# An antibody Fv against a Planctomycetota translation initiation factor

A protein surface that mixes long, charged side chains with small hydrophobic groups poses an awkward chemical problem: a binder must cover the nonpolar atoms while compensating any charge that it removes from water. The target here, a translation initiation factor from a Planctomycetota bacterium (possibly a single domain of it), presented such a surface. All structures and outcomes below were computed, and none rests on a binding measurement.

Target sequence: MPLDIPCPKCGSLRTCACLPPGPADTKPRVRQEVIKMRREKRGGGREIVILEGFHADVRLDDLARELKKRCGTGGTVKGPTIEIQGDHRDAIAAFLLERGFRSKRAGG

Starting Fv: VH: EVQLQQSGAELVRAGSSVKMSCKASGYAAKIYAINWVKQRPGQGLEWIGYIFSETGITKYNEKFKGKTTLTVDKSSSTAYMQLRSLTSEDSAVYFCAREEFGDGDSVRIYWGQGTTLTVSS VL: DIQMTQTTSSLSASLGDRVTISCRASQDIDDFLNWYQQKPDGTVSLLIYYADNLESGVPSRFSGSGSGTDYSLTISNLEQEDIATYFCQQMYLTTITFGGGTKLEIK

Predicted starting complex, target first:
Amino acid sequence: MPLDIPCPKCGSLRTCACLPPGPADTKPRVRQEVIKMRREKRGGGREIVILEGFHADVRLDDLARELKKRCGTGGTVKGPTIEIQGDHRDAIAAFLLERGFRSKRAGG
Amino acid sequence: EVQLQQSGAELVRAGSSVKMSCKASGYAAKIYAINWVKQRPGQGLEWIGYIFSETGITKYNEKFKGKTTLTVDKSSSTAYMQLRSLTSEDSAVYFCAREEFGDGDSVRIYWGQGTTLTVSS
Amino acid sequence: DIQMTQTTSSLSASLGDRVTISCRASQDIDDFLNWYQQKPDGTVSLLIYYADNLESGVPSRFSGSGSGTDYSLTISNLEQEDIATYFCQQMYLTTITFGGGTKLEIK
């Protein structure tokens, strides 16, 4: 298995306790991911949306650049996540679906 | 509240084409996609594809790519599905379902009433 | 594509019964599963989203459960208006698939 690929179910590296893939998981997996959108409040009443769950082969820098343009706001890539300033979850969900990602609001 | 009104039942000859509509009413402007679903008599639901109202971007079930064309007229809040080269296998009820990207954590999916298509030889 | 399987195609029960309808996905879908009700007149509506969240206006006798590949819809205290066909649907991928449906009848 390639090194440093997080477990797609739990996100853990090398310490995953999830069940091994069953016979159904021997089929080629579709390269789509469900992306979790988590809102956090920051100081001064600012909000960010954190996007989690991207497969390791997704070019996050390119995706983040496009997403910042669509939302007209700032943001950054932090490790396996994208952070977007402001609560733009509606626009983010639509943008992600256009790019082949389903999304779910997760906490916030 | 969102309401979807689909066009009336169609009786058409095999080999021809048909275009049906799905019009939304009673809503503020929202980002949404219109999904289309086929149901043959006595059978289950089969997804055809979706179209985004704002961008016109589509995604099709591969089974339907050569059969269907999805379009949208944003000014009238109306989505259209065209089926071509009709056969008896196309006789079915066709639903539109509006998937909204709205506030909160809930999923918002609204179904139209369905359009019955009967294809005659 | 992800196949959604509802092995029971029809089911008969009495008023007041507890009924459970099962749905299995061909891969882990991480609770990204909806349940729909189709009434005999053909109308379709959302019941449950994200495996266990009840849609607004749906009676509390409906509940969803499960995780991974195995999901269930439970109807407690079955009522006449619950005569319908129930479909599961995955929303894990952008390509949508439905289970084959389970027709519920009152005996």

The prefixes H: and L: mark the antibody's heavy and light chains, and residues without a prefix belong to the target. Numbering is sequential along each chain. Each variant was made from the running best and compared with it.

## The helical face and the CDR-L3 edge

Our model estimated that H:F101I in CDR-H3, together with L:F32I in CDR-L1, boosted binding. The starting Fv could not be placed reliably on the target, whereas H:Ile101 now lay against helical Ala93 and Leu97, and L:Ile32 against Val34 and Lys104. Compact aliphatic side chains may have fitted where phenyl rings could not, although neither substitution was tested alone. Both were carried forward.

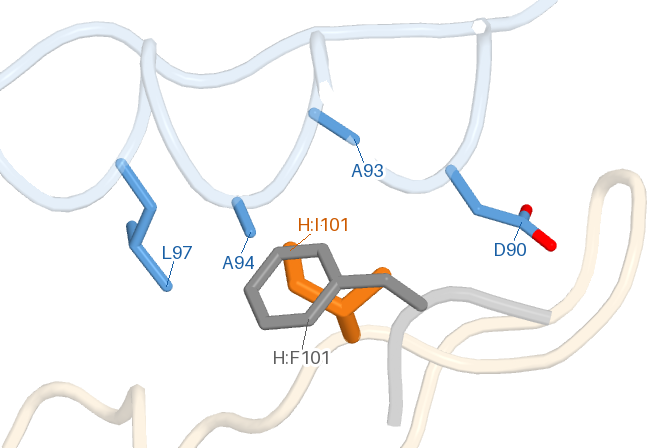
H:F101I is shown near Asp90, Ala93, Ala94 and Leu97, with the old side chain gray, the new one orange and target residues blue. Only one of the repeated predictions is pictured each time, with dashes for its possible hydrogen bonds; a bond that most other predictions lack is treated as absent in the text.

The expectation for H:G104E in CDR-H3 with L:M91W in CDR-L3 was greatly weakened binding. The backbone of H:Gly104 had hydrogen-bonded to Arg105, and L:Met91 had rested on Arg102, but the variant had no dependable pose. Glutamate may have restricted the loop, or the rigid indole may have crowded the arginine.

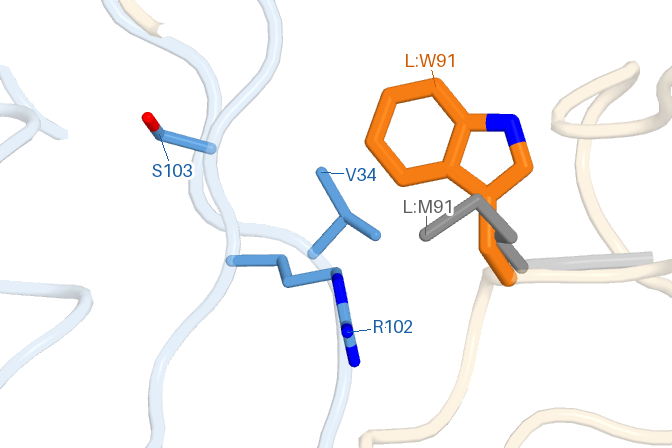
L:M91W is shown beside Val34, Arg102 and Ser103.

H:T55I in CDR-H2 and L:Y92T in CDR-L3 were evaluated together, and the predicted effect was unfavorable. H:Thr55 had hydrogen-bonded to the Glu98 backbone, while L:Tyr92 had packed against and hydrogen-bonded to Glu33 and paired its backbone with Val34. The variant's placement became uncertain, plausibly because isoleucine lacks a hydroxyl and threonine lacks tyrosine's reach.

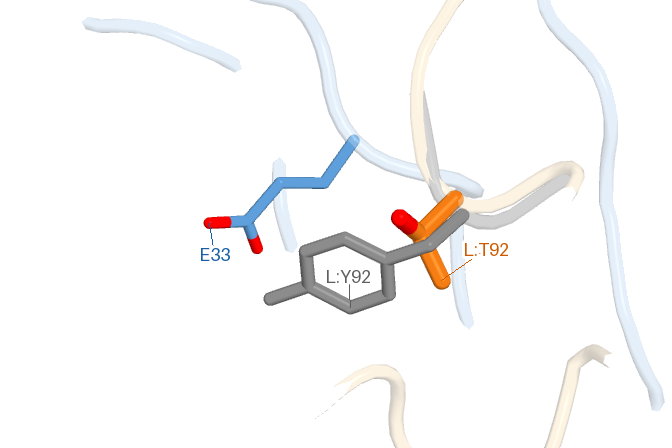
L:Y92T is shown beside Glu33, with the variant superimposed on the earlier pose.

When H:Y32I in CDR-H1 and H:D105W in CDR-H3 were introduced, the computed verdict was severe impairment. H:Tyr32 had only grazed Leu97, and H:Asp105 had lain against Arg105. No reliable complex emerged, perhaps because a bulky neutral ring was a poor replacement for a carboxylate beside arginine.

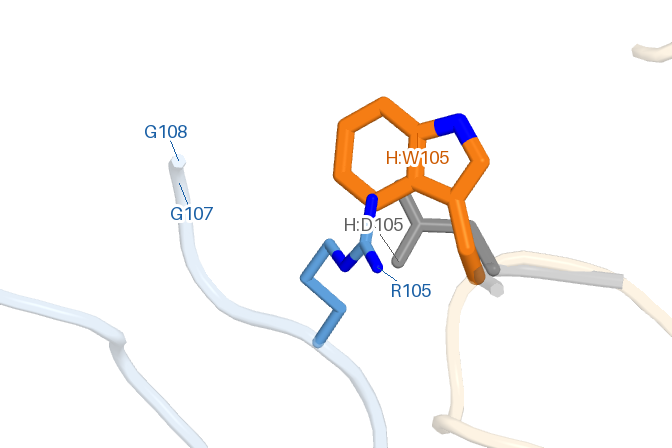
H:D105W is shown with Arg105, Gly107 and Gly108.

The model estimated that H:D105Y, L:D30K, L:Y50A and L:Y92W sharply diminished binding. In CDR-L1, L:Asp30 had formed a salt bridge with Lys36, so lysine there probably turned attraction into repulsion. Alanine also removed the CDR-L2 ring that had covered Lys104, and the partners of Arg105 and Glu33 were enlarged. The pose was unresolved, and the individual effects could not be separated.

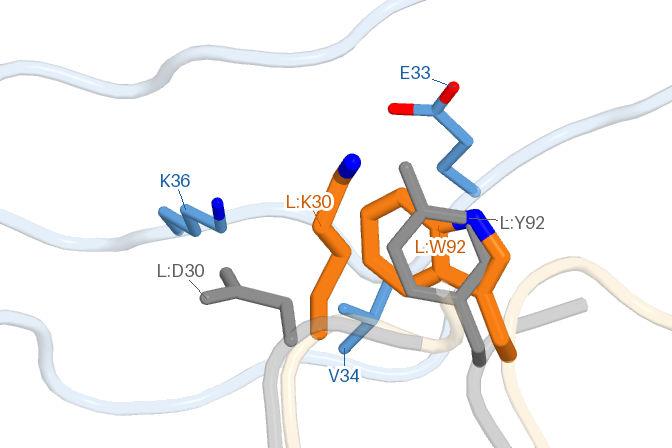
L:D30K and L:Y92W are overlaid on the earlier pose, near Glu33, Val34 and Lys36.

H:A33F, H:I101F, H:S106P and L:I32F were expected to weaken binding greatly. This variant restored both original phenylalanines and, like the starting Fv, lacked a credible pose. It also enlarged H:Ala33, a CDR-H1 residue at the fringe of Leu97, and put proline at a CDR-H3 position with no persistent contact. Crowding or loop stiffening could have been responsible.

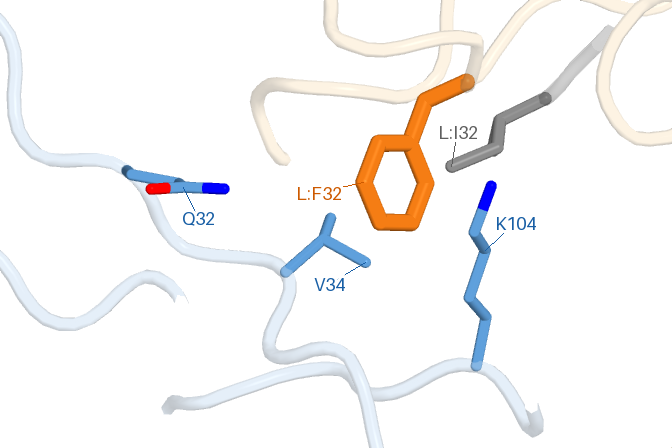
L:I32F is shown among Gln32, Val34 and Lys104.

H:I57S, L:E55A, L:L93G and L:T94I were assessed as a group, and the prediction was favorable. In CDR-L3, L:Leu93 had packed against Glu33, whereas glycine only brushed Val30, Arg31 and Glu33. L:Ile94 now packed on Glu33, giving up the backbone hydrogen bonds that threonine had made to Gln32 and Arg102. H:Ser57 in CDR-H2 lost a marginal contact with Glu98, and the CDR-L2 position engaged the target steadily neither before nor after.

Elsewhere, framework L:Ile2 reached Val30, L:Gln27 moved its hydrogen bond from Arg31 to the Val30 backbone, and H:Tyr50 gained one to Arg102. H:Ile31 left Ala94, and H:Thr55 lost its bond to Glu98. Glycine's flexibility may have let the interface resettle, but no substitution was isolated. All four entered the running best.

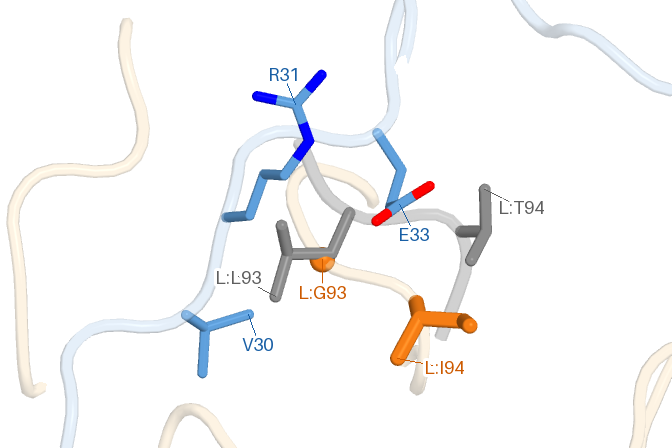
L:T94I and L:L93G are shown near Val30, Arg31 and Glu33, with the earlier binder superimposed on the variant's pose.

With H:T55I, H:G104D, L:Y50F and L:Y92V in place, the modelled verdict was a large impairment. L:Tyr50 had hydrogen-bonded to the Ser103 backbone, and L:Tyr92 had covered Arg31 and Gln32 while pairing its backbone with Glu33. Losing the former's hydroxyl or the latter's ring might explain why no firm pose remained. H:Thr55 and H:Gly104 had only skimmed Glu98 and Asp90, respectively, although the new aspartate risked repelling Asp90.

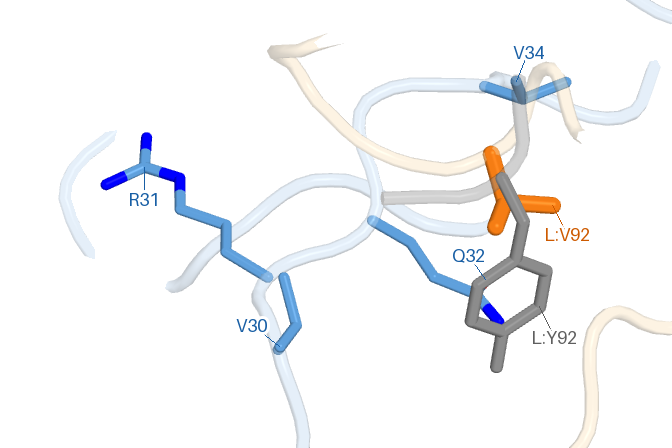
L:Y92V is shown with Val30, Arg31, Gln32 and Val34.

## Around Arg102 and the neighboring lysines

Our model estimated that L:M91L alone left binding essentially unchanged. Leucine lay against Arg102 just as methionine had, suggesting that either medium-sized nonpolar side chain could serve. The running best kept methionine.

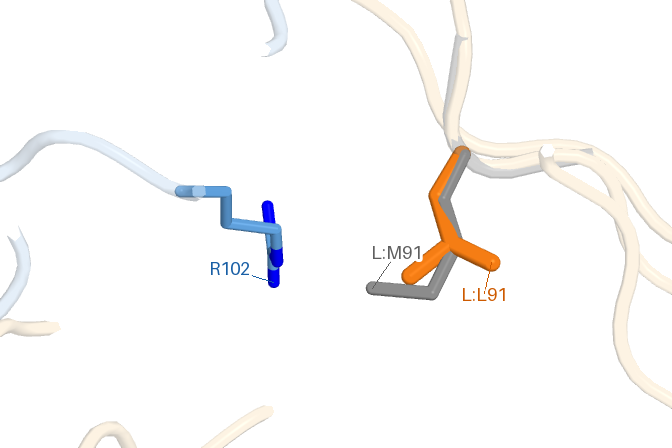
L:M91L is shown beside Arg102.

The expectation for H:S53P, H:S57I, L:I32F and L:I94T was much weaker binding. L:Ile32 had nestled among Gln32, Val34 and Lys104, and L:Ile94 against Glu33, whereas neither CDR-H2 serine had held a lasting contact. Phenylalanine in place of L:Ile32 again accompanied an uncertain pose, consistent with limited room, although the other reversions or the proline could also have contributed.

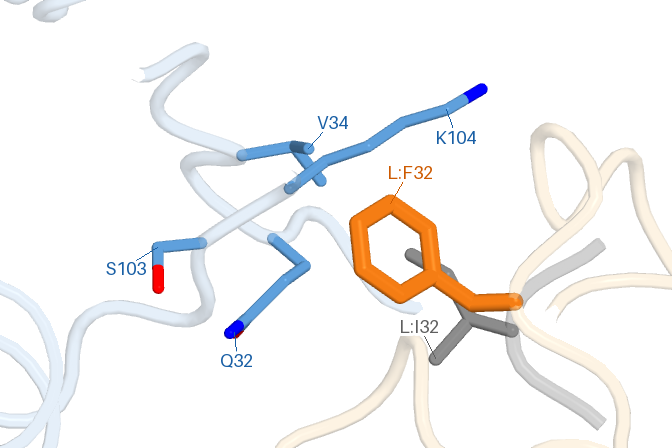
L:I32F is shown with Gln32, Val34, Ser103 and Lys104.

H:Y50D in CDR-H2 was evaluated alone, and the computed call was strongly favorable. Tyrosine had packed against Arg102 and hydrogen-bonded to it, whereas aspartate formed a salt bridge. A carboxylate probably compensated the guanidinium charge better than a neutral phenol did. H:Thr55 also gained contact with Arg99, and H:Asp105 a backbone hydrogen bond to Asp90, although H:Lys59 now lay near the similarly charged Arg102. The substitution was retained.

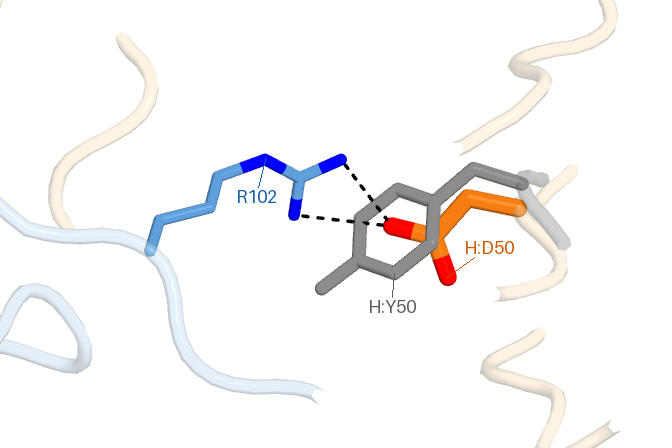
H:Y50D is shown beside Arg102.

When L:Q27R, L:D30E, L:G93T and L:I96L were introduced into CDR-L1 and CDR-L3, the predicted verdict was severe impairment. L:Glu30 kept the salt bridge to Lys36 and the backbone hydrogen bond to Lys104 but lost the Lys104 salt bridge, suggesting that length mattered as well as charge. L:Arg27 still touched Val30 but no longer bonded to its backbone. L:Thr93 packed against Val30 while L:Ile2 lost that contact, and L:Leu96 lost a faint contact with Arg102. The recently gained heavy-chain contacts with Arg99 and Asp90 also disappeared.

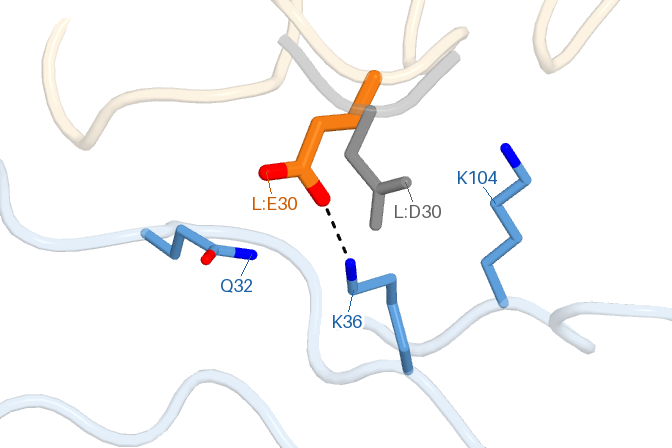
L:D30E is shown with Gln32, Lys36 and Lys104.

## The Leu97 patch and the Arg105 strand

The model estimated that H:F52L in CDR-H2 greatly diminished binding. Phenylalanine had spanned Leu97 and Gly100, but leucine reached only Gly100, so the breadth of the ring was probably needed to bridge helix and loop. H:Thr55 also left Arg99, and the backbone hydrogen bond to Asp90 passed from H:Asp105 to H:Gly104.

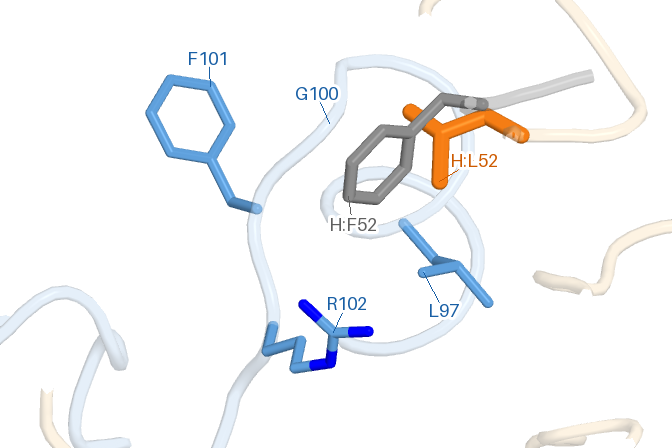
H:F52L is shown with Leu97, Gly100, Phe101 and Arg102.

H:I31L in CDR-H1 was expected to weaken binding sharply. Leucine retained the contacts with Leu97 and Glu98 and added Ala94, so local packing did not explain the result. Farther away, the backbone bond from H:Asp105 to Asp90 and the salt bridge from L:Asp30 to Lys104 were lost, hinting that the altered branching shifted the whole Fv.

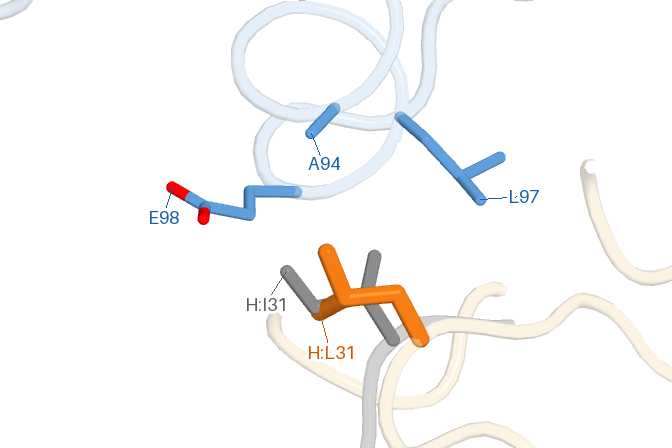
H:I31L is shown against Ala94, Leu97 and Glu98.

H:D50S, H:D105G, L:D30N and L:I32L were assessed together, and the prediction was strongly unfavorable. The aspartates had formed salt bridges with Arg102, Arg105, Lys36 and Lys104, and the variant could not be positioned with confidence. Lost charge complementarity was the likeliest cause, although reshaping L:Ile32 beside Val34 may have added to it.

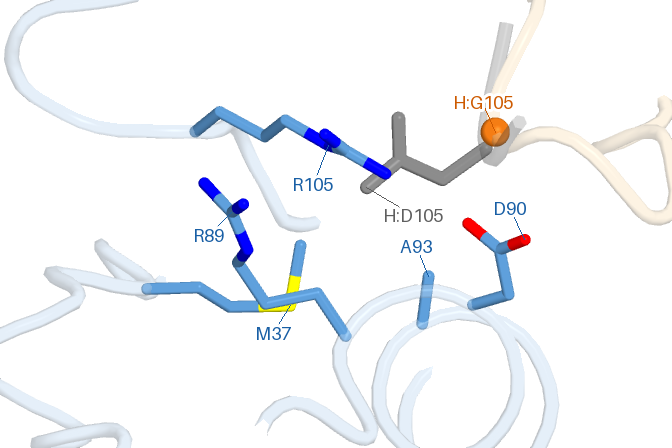
H:D105G is overlaid on the earlier pose, near Met37, Arg89, Asp90, Ala93 and Arg105.

With H:I101F, H:D105E, L:D31G and L:G93L introduced, the computed verdict was a large impairment. Phenylalanine returned to the position facing Ala93 and Leu97, glutamate lengthened the acid paired with Arg105, and leucine replaced the flexible CDR-L3 glycine. L:Asp31 in CDR-L1 had only grazed Lys104. No trustworthy pose resulted, possibly because of the added bulk.

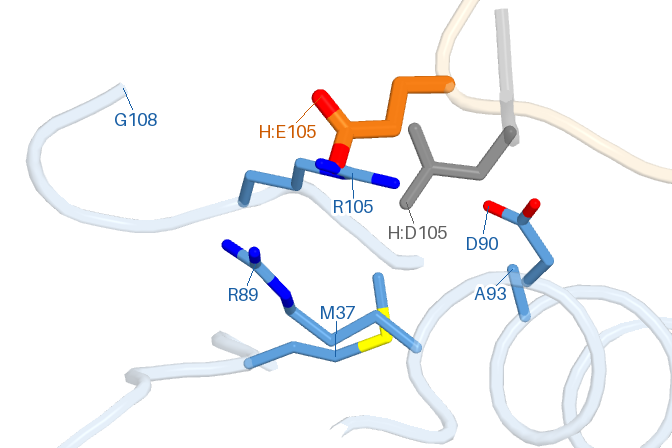
H:D105E is shown with Met37, Arg89, Asp90, Ala93, Arg105 and Gly108.

## The interface as a whole

The best design carried H:Y50D, H:I57S, H:F101I, L:F32I, L:E55A, L:L93G and L:T94I. It had a confidently modelled interface and was predicted to bind far better than the starting Fv.

Final Fv: VH: EVQLQQSGAELVRAGSSVKMSCKASGYAAKIYAINWVKQRPGQGLEWIGDIFSETGSTKYNEKFKGKTTLTVDKSSSTAYMQLRSLTSEDSAVYFCAREEIGDGDSVRIYWGQGTTLTVSS VL: DIQMTQTTSSLSASLGDRVTISCRASQDIDDILNWYQQKPDGTVSLLIYYADNLASGVPSRFSGSGSGTDYSLTISNLEQEDIATYFCQQMYGITITFGGGTKLEIK

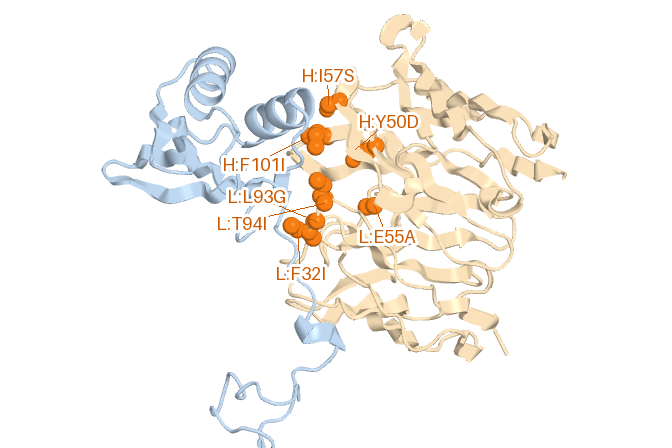
The final complex is shown with the target pale blue, the binder pale orange and side chains that differ from the start as orange spheres.

The predictions favored acids facing the target's basic residues: H:Asp50 at Arg102, joined there by H:Glu99 and the neutral H:Asn35, with H:Asp105 at Arg105 and L:Asp30 at Lys36 and Lys104. Around Leu97 they favored specific nonpolar shapes, namely aromatic H:Phe52 and β-branched H:Ile31 and H:Ile101. In the light chain, the preferred arrangement had L:Ile32 against Val34, L:Tyr50 against Lys104, and L:Gln27, L:Tyr92, L:Gly93 and L:Ile94 along the loop from Val30 to Glu33, while L:Met91 tolerated leucine.

Single substitutions supported only the conclusions for H:Ile31, H:Asp50, H:Phe52 and L:Met91, and the rest were inferred from grouped changes and contacts. Within those limits, the predictions argued against neutralizing, reversing or lengthening the interface aspartates, replacing H:Ile101 or L:Ile32 with phenylalanine, and treating hydrophobic side chains near Leu97 as interchangeable.